Target, the bacterial endoribonuclease YbeY: MSLSITKRTKKPLPRLSFESMKNKVLGKKYNLSLVFSGDTLMKRLNKKYRKKDYAPNVLSFPIDKEEGEIFISTSVAERESKKFAMSYKSFIGYLFIHGMLHLKGHRHGSKMNRMERELLKSFRLS

Starting binder, a nanobody: DVQLQESGGGLVQAGGSLRLSCAASGSFFLFKVKGWWRQAPGKEREFVARITIAGRTTLADSVKGRFTISIDSAENTLALQMNRLKPEDTAVYYCFARSRSEYWGQGTQVTVSS

Modelled complex:
Amino acid sequence: MSLSITKRTKKPLPRLSFESMKNKVLGKKYNLSLVFSGDTLMKRLNKKYRKKDYAPNVLSFPIDKEEGEIFISTSVAERESKKFAMSYKSFIGYLFIHGMLHLKGHRHGSKMNRMERELLKSFRLS
Amino acid sequence: DVQLQESGGGLVQAGGSLRLSCAASGSFFLFKVKGWWRQAPGKEREFVARITIAGRTTLADSVKGRFTISIDSAENTLALQMNRLKPEDTAVYYCFARSRSEYWGQGTQVTVSS
């Protein structure tokens, strides 16, 4: 019933309240693993599970009821944050929220976009 | 098409150790879940240990503190280190891996004599 964070890259992680964010979205009982990864692993995972040959910014894997795993590429996130005029910290926060909402079963759409905006605001990331 | 092959089983005296290995025809590291189940004579197959794609491990209560699960990504193998073996650990040990589908090895016999 915890959040586990693994850093597999050299880029420093932003100072985010990851556990508070996880508890807000998924609840305290949900076991979440968050992995910060490089592009090579992200590309391999995307190809295996989504049949796409590029490194995505975030991937979510439901493992069991109340257990899931999120992978975020720090290098892709840094590049894309600049394209969207967002700070690296805010964009990582967005990707984390996005990944958790997918683990809850939400799909892309206006409802999910509203939830993302509200959560970003509540954690002062927008 | 994924093929799993166990190795490292055998006969060992109680208190001894064995290390099981499982090789996969694809990248083993990328499976969402991979691990070990076992089946003793006359019993149903039971969970032993698993490790997730992020590296989170879970072990059955009966083997906690004695068994360790790991992945060697360089050799693309899943390992089960079994220490302080007991006669109750005697079983056929099966490697499994899960992506969208579940894959099982053919099993390797572990026999622990008293």
């Amino acid at each position: 019933m915890s959040l586990s964070i693994t850093k597999r890259t050299k880029k420093p992680l932003p100072r985010l309240s990851f556990e508070s964010m996880k508890n807000k979205v998924l609840g305290k009982k949900y076991n979440l693993s968050l992995v910060f990864s490089g592009d090579t692993l992200m590309k391999r995972l995307n190809k295996k599970y989504r049949k796409k040959d590029y490194a995505p910014n975030v991937l979510s894997f439901p493992i069991d009821k109340e257990e899931g795993e999120i992978f975020i590429s720090t290098s892709v996130a840094e590049r894309e944050s600049k394209k969207f005029a967002m700070s690296y910290k805010s964009f990582i926060g967005y990707l984390f929220i996005h990944g958790m909402l997918h683990l809850k079963g939400h799909r892309h759409g206006s409802k999910m976009n509203r939830m993302e905006r509200e959560l970003l605001k509540s954690f002062r990331l927008s | 098409d994924v093929q799993l092959q166990e190795s490292g089983g055998g006969l060992v005296q109680a208190g001894g150790s064995l290390r099981l290995s499982c090789a996969a025809s694809g990248s083993f590291f990328l499976f969402k879940v991979k691990g070990w189940w076992r089946q003793a004579p006359g019993k149903e197959r039971e969970f032993v240990a698993r490790i997730t794609i992020a590296g989170r491990t879970t072990l059955a209560d009966s083997v906690k503190g004695r068994f360790t699960i790991s992945i060697d990504s360089a050799e693309n193998t899943l390992a089960l280190q079994m220490n302080r073996l007991k006669p109750e650990d005697t079983a056929v040990y099966y490697c499994f891996a899960r992506s969208r589908s579940e894959y099982w090895g053919q099993g390797t016999q572990v026999t622990v004599s008293s």

The site on the target combined a helical stretch carrying Arg44, Leu45, Lys48 and Tyr49 with strands carrying Ser33, Phe61, Ile63, Glu67, Glu69 and Phe71. The binder's CDR1 lay mainly along the helix, CDR2 lay mainly over the strands, and CDR3 reached Tyr49 and Ile63. Residues are numbered sequentially along each chain, not by an antibody scheme.

All structures and outcomes here were predicted by a model, and none was measured. Each candidate was made from, and compared with, the parent sequence, meaning the best binder up to that point.

The first candidate changed CDR3 arginine 98 to methionine, serine 99 to glycine and arginine 100 to lysine. Its predicted interface was about as good as the parent's, and the parent was kept. The arginines' hydrogen bonds to the backbone of target Ile63 and Tyr49 disappeared. Lys100 packed against Tyr49, and binder Val33 and Thr52 settled against Ile63, which may have compensated.

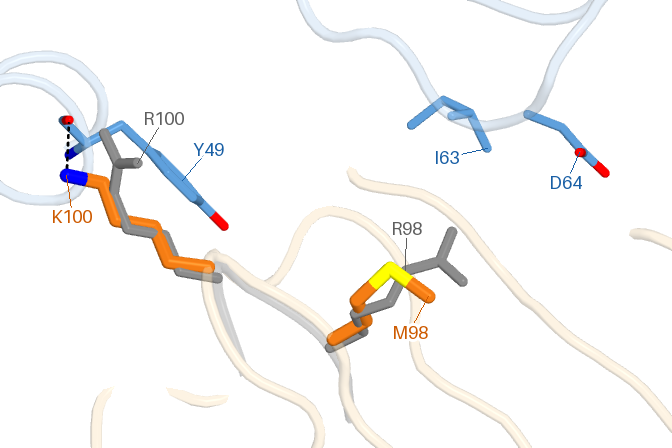
Arginine 100 to lysine and arginine 98 to methionine near target Tyr49, Ile63 and Asp64, with old side chains gray, new ones orange and target residues blue. The close-ups each come from a single predicted structure, whose polar contacts are dashed; the text counts only contacts that most of the models share.

With leucine 30 changed to isoleucine in CDR1 and serine 99 to leucine in CDR3, predicted binding was far weaker than the parent's. No reliable pose emerged. Leu30 had rested on target Arg44, Leu45 and Lys48, and Ser99 on Tyr49. Branching nearer the backbone at 30 or extra bulk at 99 could have spoiled the fit to the helix.

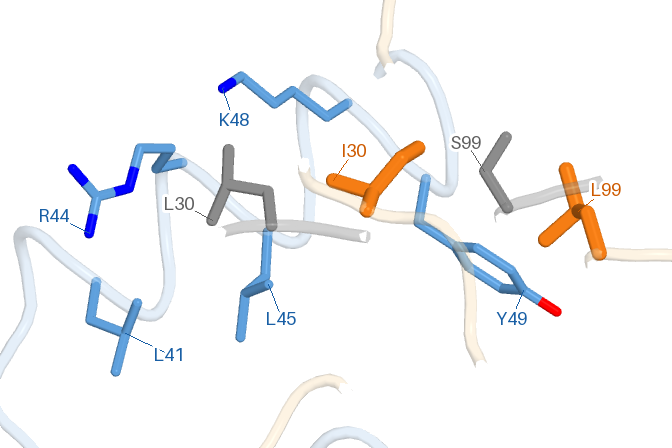
Leucine 30 to isoleucine and serine 99 to leucine, with target Arg44, Leu45, Lys48 and Tyr49.

Given phenylalanine 29 to tyrosine, isoleucine 53 to threonine and arginine 98 to serine, the binder was expected to bind far worse. The model could not place it with confidence. Ile53 in CDR2 had covered target Leu45 and Phe71, a nonpolar surface that a smaller, polar threonine would probably suit poorly, though the other mutations may have contributed.

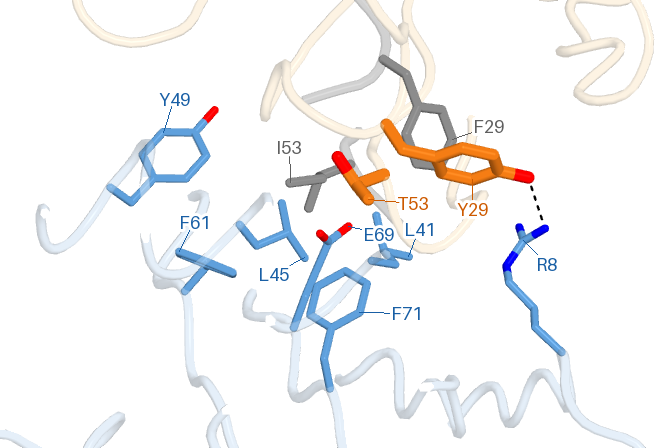
Isoleucine 53 to threonine and phenylalanine 29 to tyrosine, with target Leu41, Leu45 and Phe71.

The variant changing alanine 54 to lysine in CDR2 seemingly had much lower predicted affinity than the parent. Its pose was unresolved. Ala54 had sat against target Glu69 and Phe71, with backbone hydrogen bonds to Arg8 and Glu69. A long side chain probably lacked room there, despite the acidic neighbor.

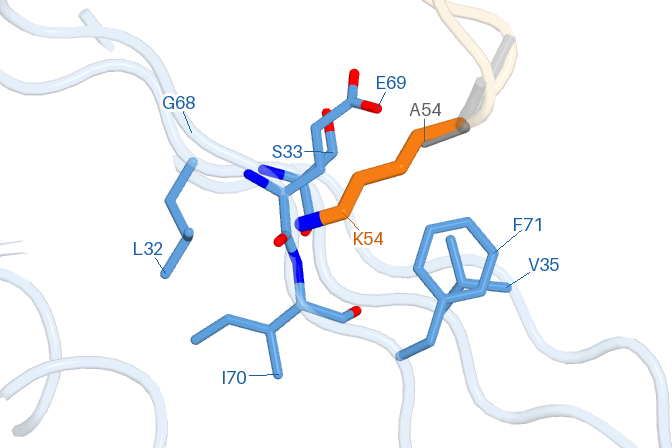
Alanine 54 to lysine, laid onto the parent's pose, with target Ser33, Val35, Glu69 and Phe71.

Modeling suggested that, upon mutation of threonine 52 to glycine, the binder lost much of its affinity. No dependable complex formed. Thr52 had touched and hydrogen-bonded to target Glu69. Glycine removed the side chain and may also have loosened CDR2.

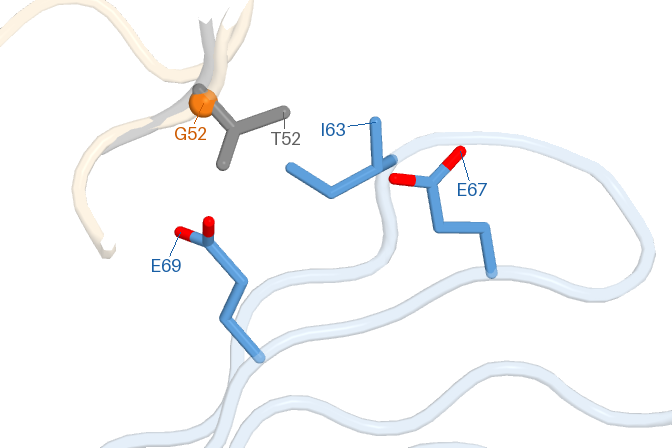
Threonine 52 to glycine, with target Ile63, Glu67 and Glu69.

The interface predicted for isoleucine 53 to leucine was better than the parent's. Leu53 kept the contacts with target Leu45 and Phe71, reached Phe61 as well and added a backbone hydrogen bond to Glu69, although binder Thr52 no longer packed on that glutamate. The two side chains are the same size, so leucine's shape presumably fitted this hydrophobic patch better. This candidate became the parent sequence.

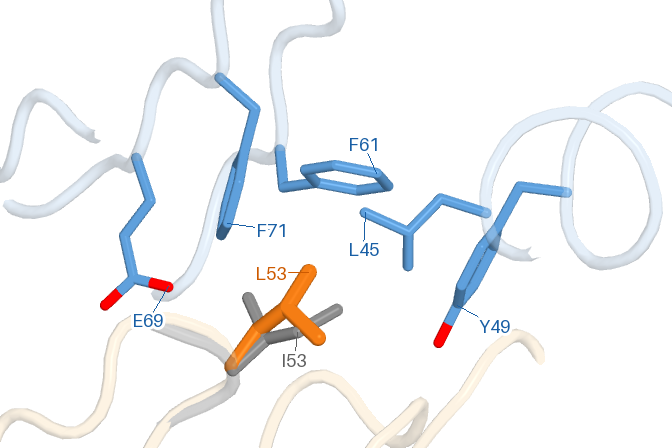
Isoleucine 53 to leucine, with target Leu45, Phe61, Glu69 and Phe71.

With valine 33 changed to threonine, leucine 53 to isoleucine and serine 99 to leucine, computed binding was much weaker. Thr33 met target Ile63 and Leu99 reached Lys48, but position 53 lost its backbone hydrogen bond to Glu69, and binder Lys32 stopped packing against Tyr49. Undoing the leucine at 53 probably accounted for part of the drop.

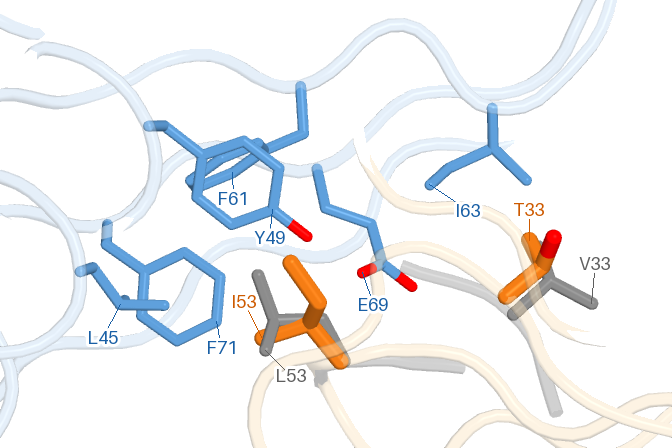
Leucine 53 to isoleucine and valine 33 to threonine, with target Leu45, Phe61, Ile63 and Phe71.

Given phenylalanine 29 to tyrosine, leucine 53 to phenylalanine and arginine 56 to leucine, the binder was predicted to bind far worse. Its placement was uncertain. An aromatic ring may have overfilled the space at 53, and leucine could not reproduce Arg56's salt bridge to target Glu67 or its hydrogen bonds to target Ser33 and the Leu32 backbone.

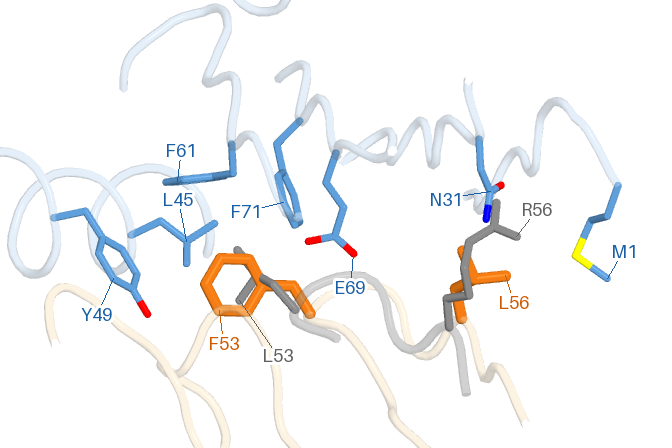
Leucine 53 to phenylalanine and arginine 56 to leucine, with target Asn31, Leu45, Phe61 and Phe71.

The variant changing lysine 32 to leucine, lysine 34 to alanine and serine 99 to aspartate appeared to have higher computed affinity than the parent. Binder Leu32 lost the lysine's backbone hydrogen bond to target Tyr49 but still lay against Tyr49 and Phe61, now without a charge beside those rings. Asp99 formed a salt bridge with target Lys48, while position 34 had no steady contact before or after. Less positive charge plausibly suited the basic helix, but no mutation was tested alone. All three were carried forward.

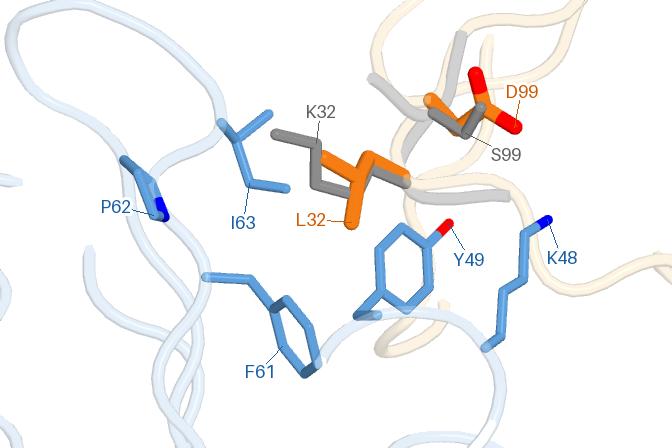
Lysine 32 to leucine and serine 99 to aspartate, with target Lys48, Tyr49 and Phe61.

Modeling suggested that, upon mutation of leucine 30 to asparagine, leucine 32 to arginine and threonine 52 to phenylalanine, the binder lost a great deal of affinity. No convincing pose was found. Polar groups replaced the leucines covering target Leu45, Tyr49 and Phe61, and a ring replaced the hydroxyl beside Glu69. Any of these could have been responsible.

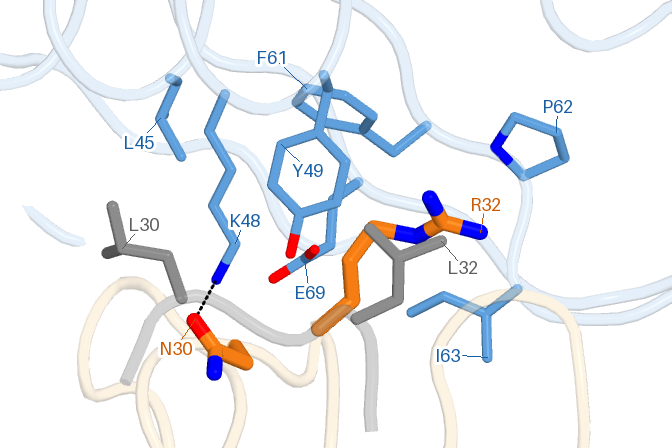
Leucine 32 to arginine and leucine 30 to asparagine, with target Leu45, Tyr49 and Phe61.

The interface predicted for phenylalanine 28 to tryptophan, phenylalanine 31 to aspartate and arginine 100 to tyrosine was worse than the parent's. Asp31 paired with target Lys48 and Tyr100 leaned on Tyr49. However, position 28 left Arg44, which binder Phe29 and Leu30 now touched, and Leu30 lost its backbone hydrogen bond to Lys48. These mixed changes did not clearly explain the decline.

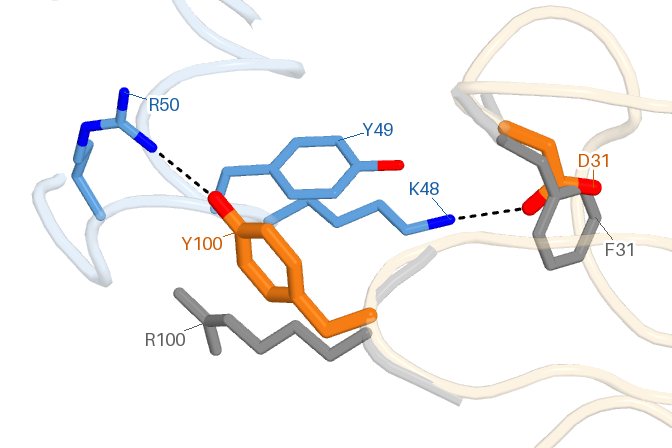
Arginine 100 to tyrosine and phenylalanine 31 to aspartate, with target Lys48, Tyr49 and Arg50.

With phenylalanine 29 changed to serine and phenylalanine 31 to methionine in CDR1, predicted binding was stronger. Neither ring had made much contact, and the replacements only grazed target Arg44 and Tyr49. Elsewhere, binder Leu30 gained packing against Arg44 and Lys48, and Arg100 against Tyr49. Phe28 left Arg44, Leu30 lost its hydrogen bond to Lys48, and Arg56 its salt bridge to Glu67. Removing the rings perhaps let CDR1 settle better against the helix. Both mutations entered the parent sequence.

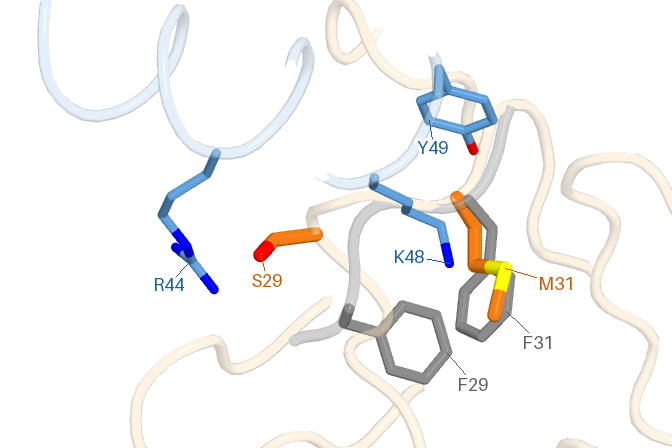
Phenylalanine 31 to methionine and phenylalanine 29 to serine, with target Arg44, Lys48 and Tyr49.

Given leucine 32 to isoleucine, threonine 52 to isoleucine and arginine 100 to histidine, the binder was expected to bind much worse. Ile32 kept its aromatic neighbors, and Ile52 packed against target Ile63 and Glu69. Position 52 lost its hydrogen bond to Glu69, however, and positions 56 and 100 lost theirs to the target's backbone. New packing and new backbone bonds at 32 and 53 apparently did not make up for this.

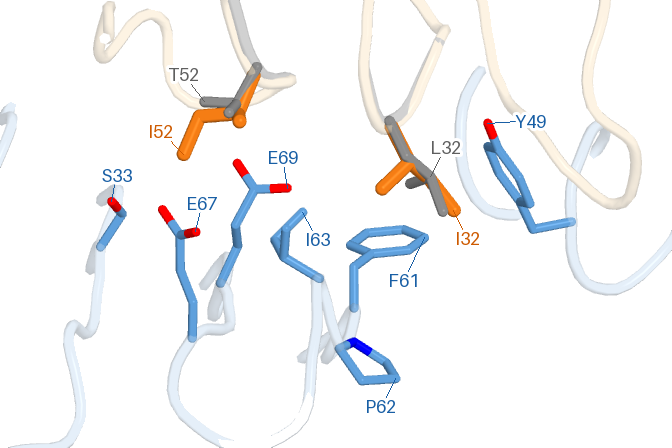
Leucine 32 to isoleucine and threonine 52 to isoleucine, with target Tyr49, Phe61, Ile63 and Glu69.

The variant changing leucine 32 to phenylalanine, leucine 53 to serine and aspartate 99 to serine seemingly had far lower modeled affinity. It could not be positioned reliably. Serine would cover little of target Leu45, Phe61 and Phe71 from position 53 and could not keep the salt bridge to Lys48 from 99. The ring at 32 may have added crowding.

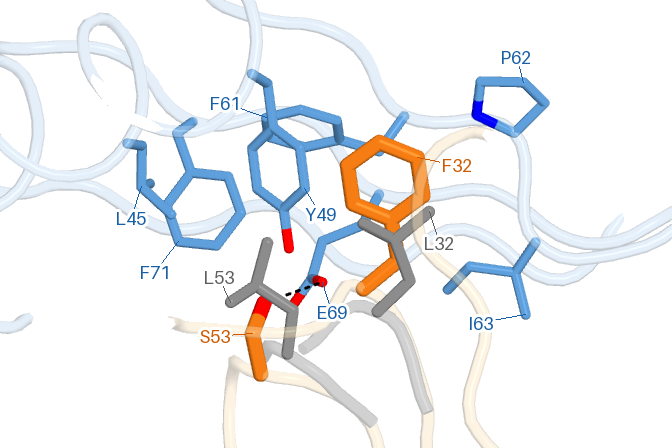
Leucine 32 to phenylalanine and leucine 53 to serine, with target Leu45, Tyr49, Phe61 and Phe71.

Modeling suggested that, upon mutation of leucine 30 to lysine and aspartate 99 to glutamate, the binder's affinity fell sharply. Glu99 preserved the salt bridge to target Lys48. Lys30 lost contact with Leu45 and brought a positive charge close to Arg44, making it the likelier cause.

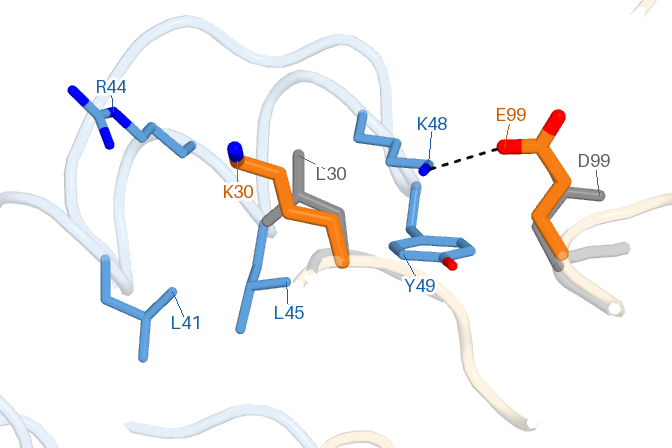
Leucine 30 to lysine and aspartate 99 to glutamate, with target Arg44, Leu45 and Lys48.

The interface predicted for arginine 98 to valine was worse than the parent's. Arg98 had hydrogen-bonded to the backbone of target Ile63, whereas valine only brushed Tyr49. That bond probably helped, although the first candidate had lost it without a net cost amid other changes.

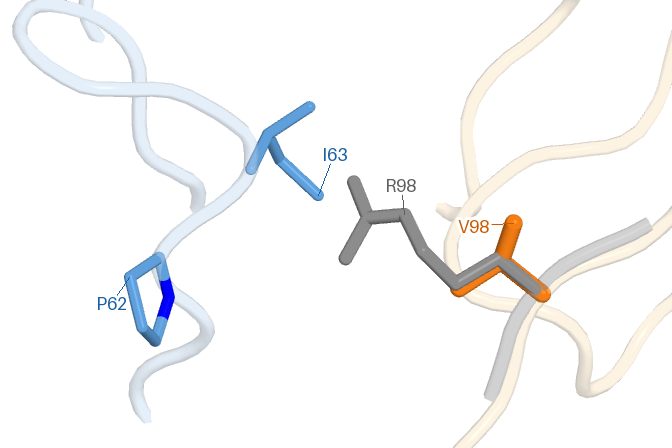
Arginine 98 to valine, with target Pro62 and Ile63.

With alanine 54 changed to histidine, computed binding was far weaker. His54 kept the backbone bonds, added hydrogen bonds to target Thr6 and Arg8, and packed against Thr6, Ser33 and Val35, while binder Arg56 lost its bond to the backbone of target Leu32. The added contacts did not explain the result. As with lysine, a larger side chain may have strained the fit of CDR2.

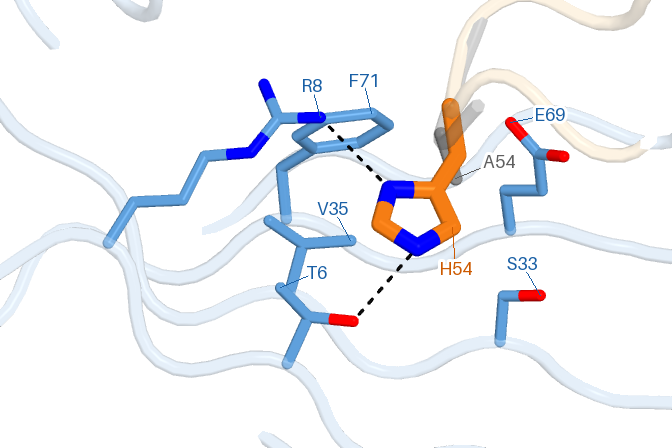
Alanine 54 to histidine, with target Thr6, Arg8, Ser33, Val35 and Glu69.

Given leucine 32 to valine, threonine 52 to phenylalanine and arginine 56 to serine, the binder was predicted to bind far worse. No trustworthy pose resulted. Valine had less reach toward target Tyr49 and Phe61, phenylalanine offered Glu69 no hydroxyl, and serine was probably too short for Arg56's hydrogen bonds. Their separate effects remained unknown.

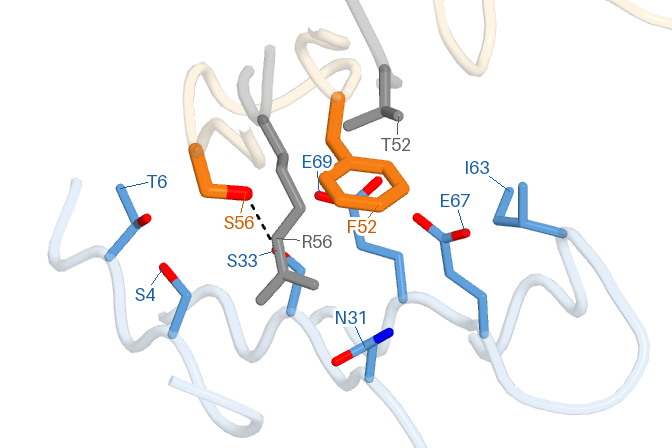
Arginine 56 to serine and threonine 52 to phenylalanine, with target Asn31, Ser33, Glu67 and Glu69.

The best design carried Ser29, Met31, Leu32, Ala34, Leu53 and Asp99 as its changes from the start. Its interface was confidently modeled, and its predicted binding was far better than the starting nanobody's.

Its sequence: DVQLQESGGGLVQAGGSLRLSCAASGSFSLMLVAGWWRQAPGKEREFVARITLAGRTTLADSVKGRFTISIDSAENTLALQMNRLKPEDTAVYYCFARDRSEYWGQGTQVTVSS

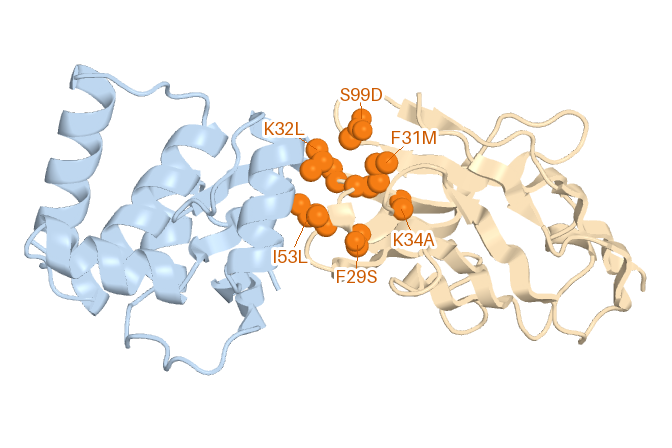
The whole final complex, with the target pale blue, the binder pale orange and side chains differing from the start as orange spheres.

The predictions favored leucines at binder positions 30, 32 and 53, together covering target Leu45, Tyr49, Phe61 and Phe71 and the neighboring Arg44 and Lys48. Only at 53 was that preference isolated. In CDR2 they favored a hydrogen-bonding threonine at 52 for target Glu69, a small alanine at 54, and arginine at 56 for target Ser33 and the Leu32 backbone. Binder Arg50 paired with target Glu67 but was never varied. In CDR3, the favored arrangement was aspartate at 99 facing target Lys48, flanked by arginines bonding to the backbone of Ile63 and Tyr49.

The predictions argued against bulk at 54 and loss of the threonine at 52. On evidence from combined mutations, they also disfavored positive charge at 30, polar or aromatic residues at 53, and retaining both rings at 29 and 31. Extra contacts alone were a poor guide, and the model seemed to prefer side chains whose size, shape and charge left the neighboring interactions intact.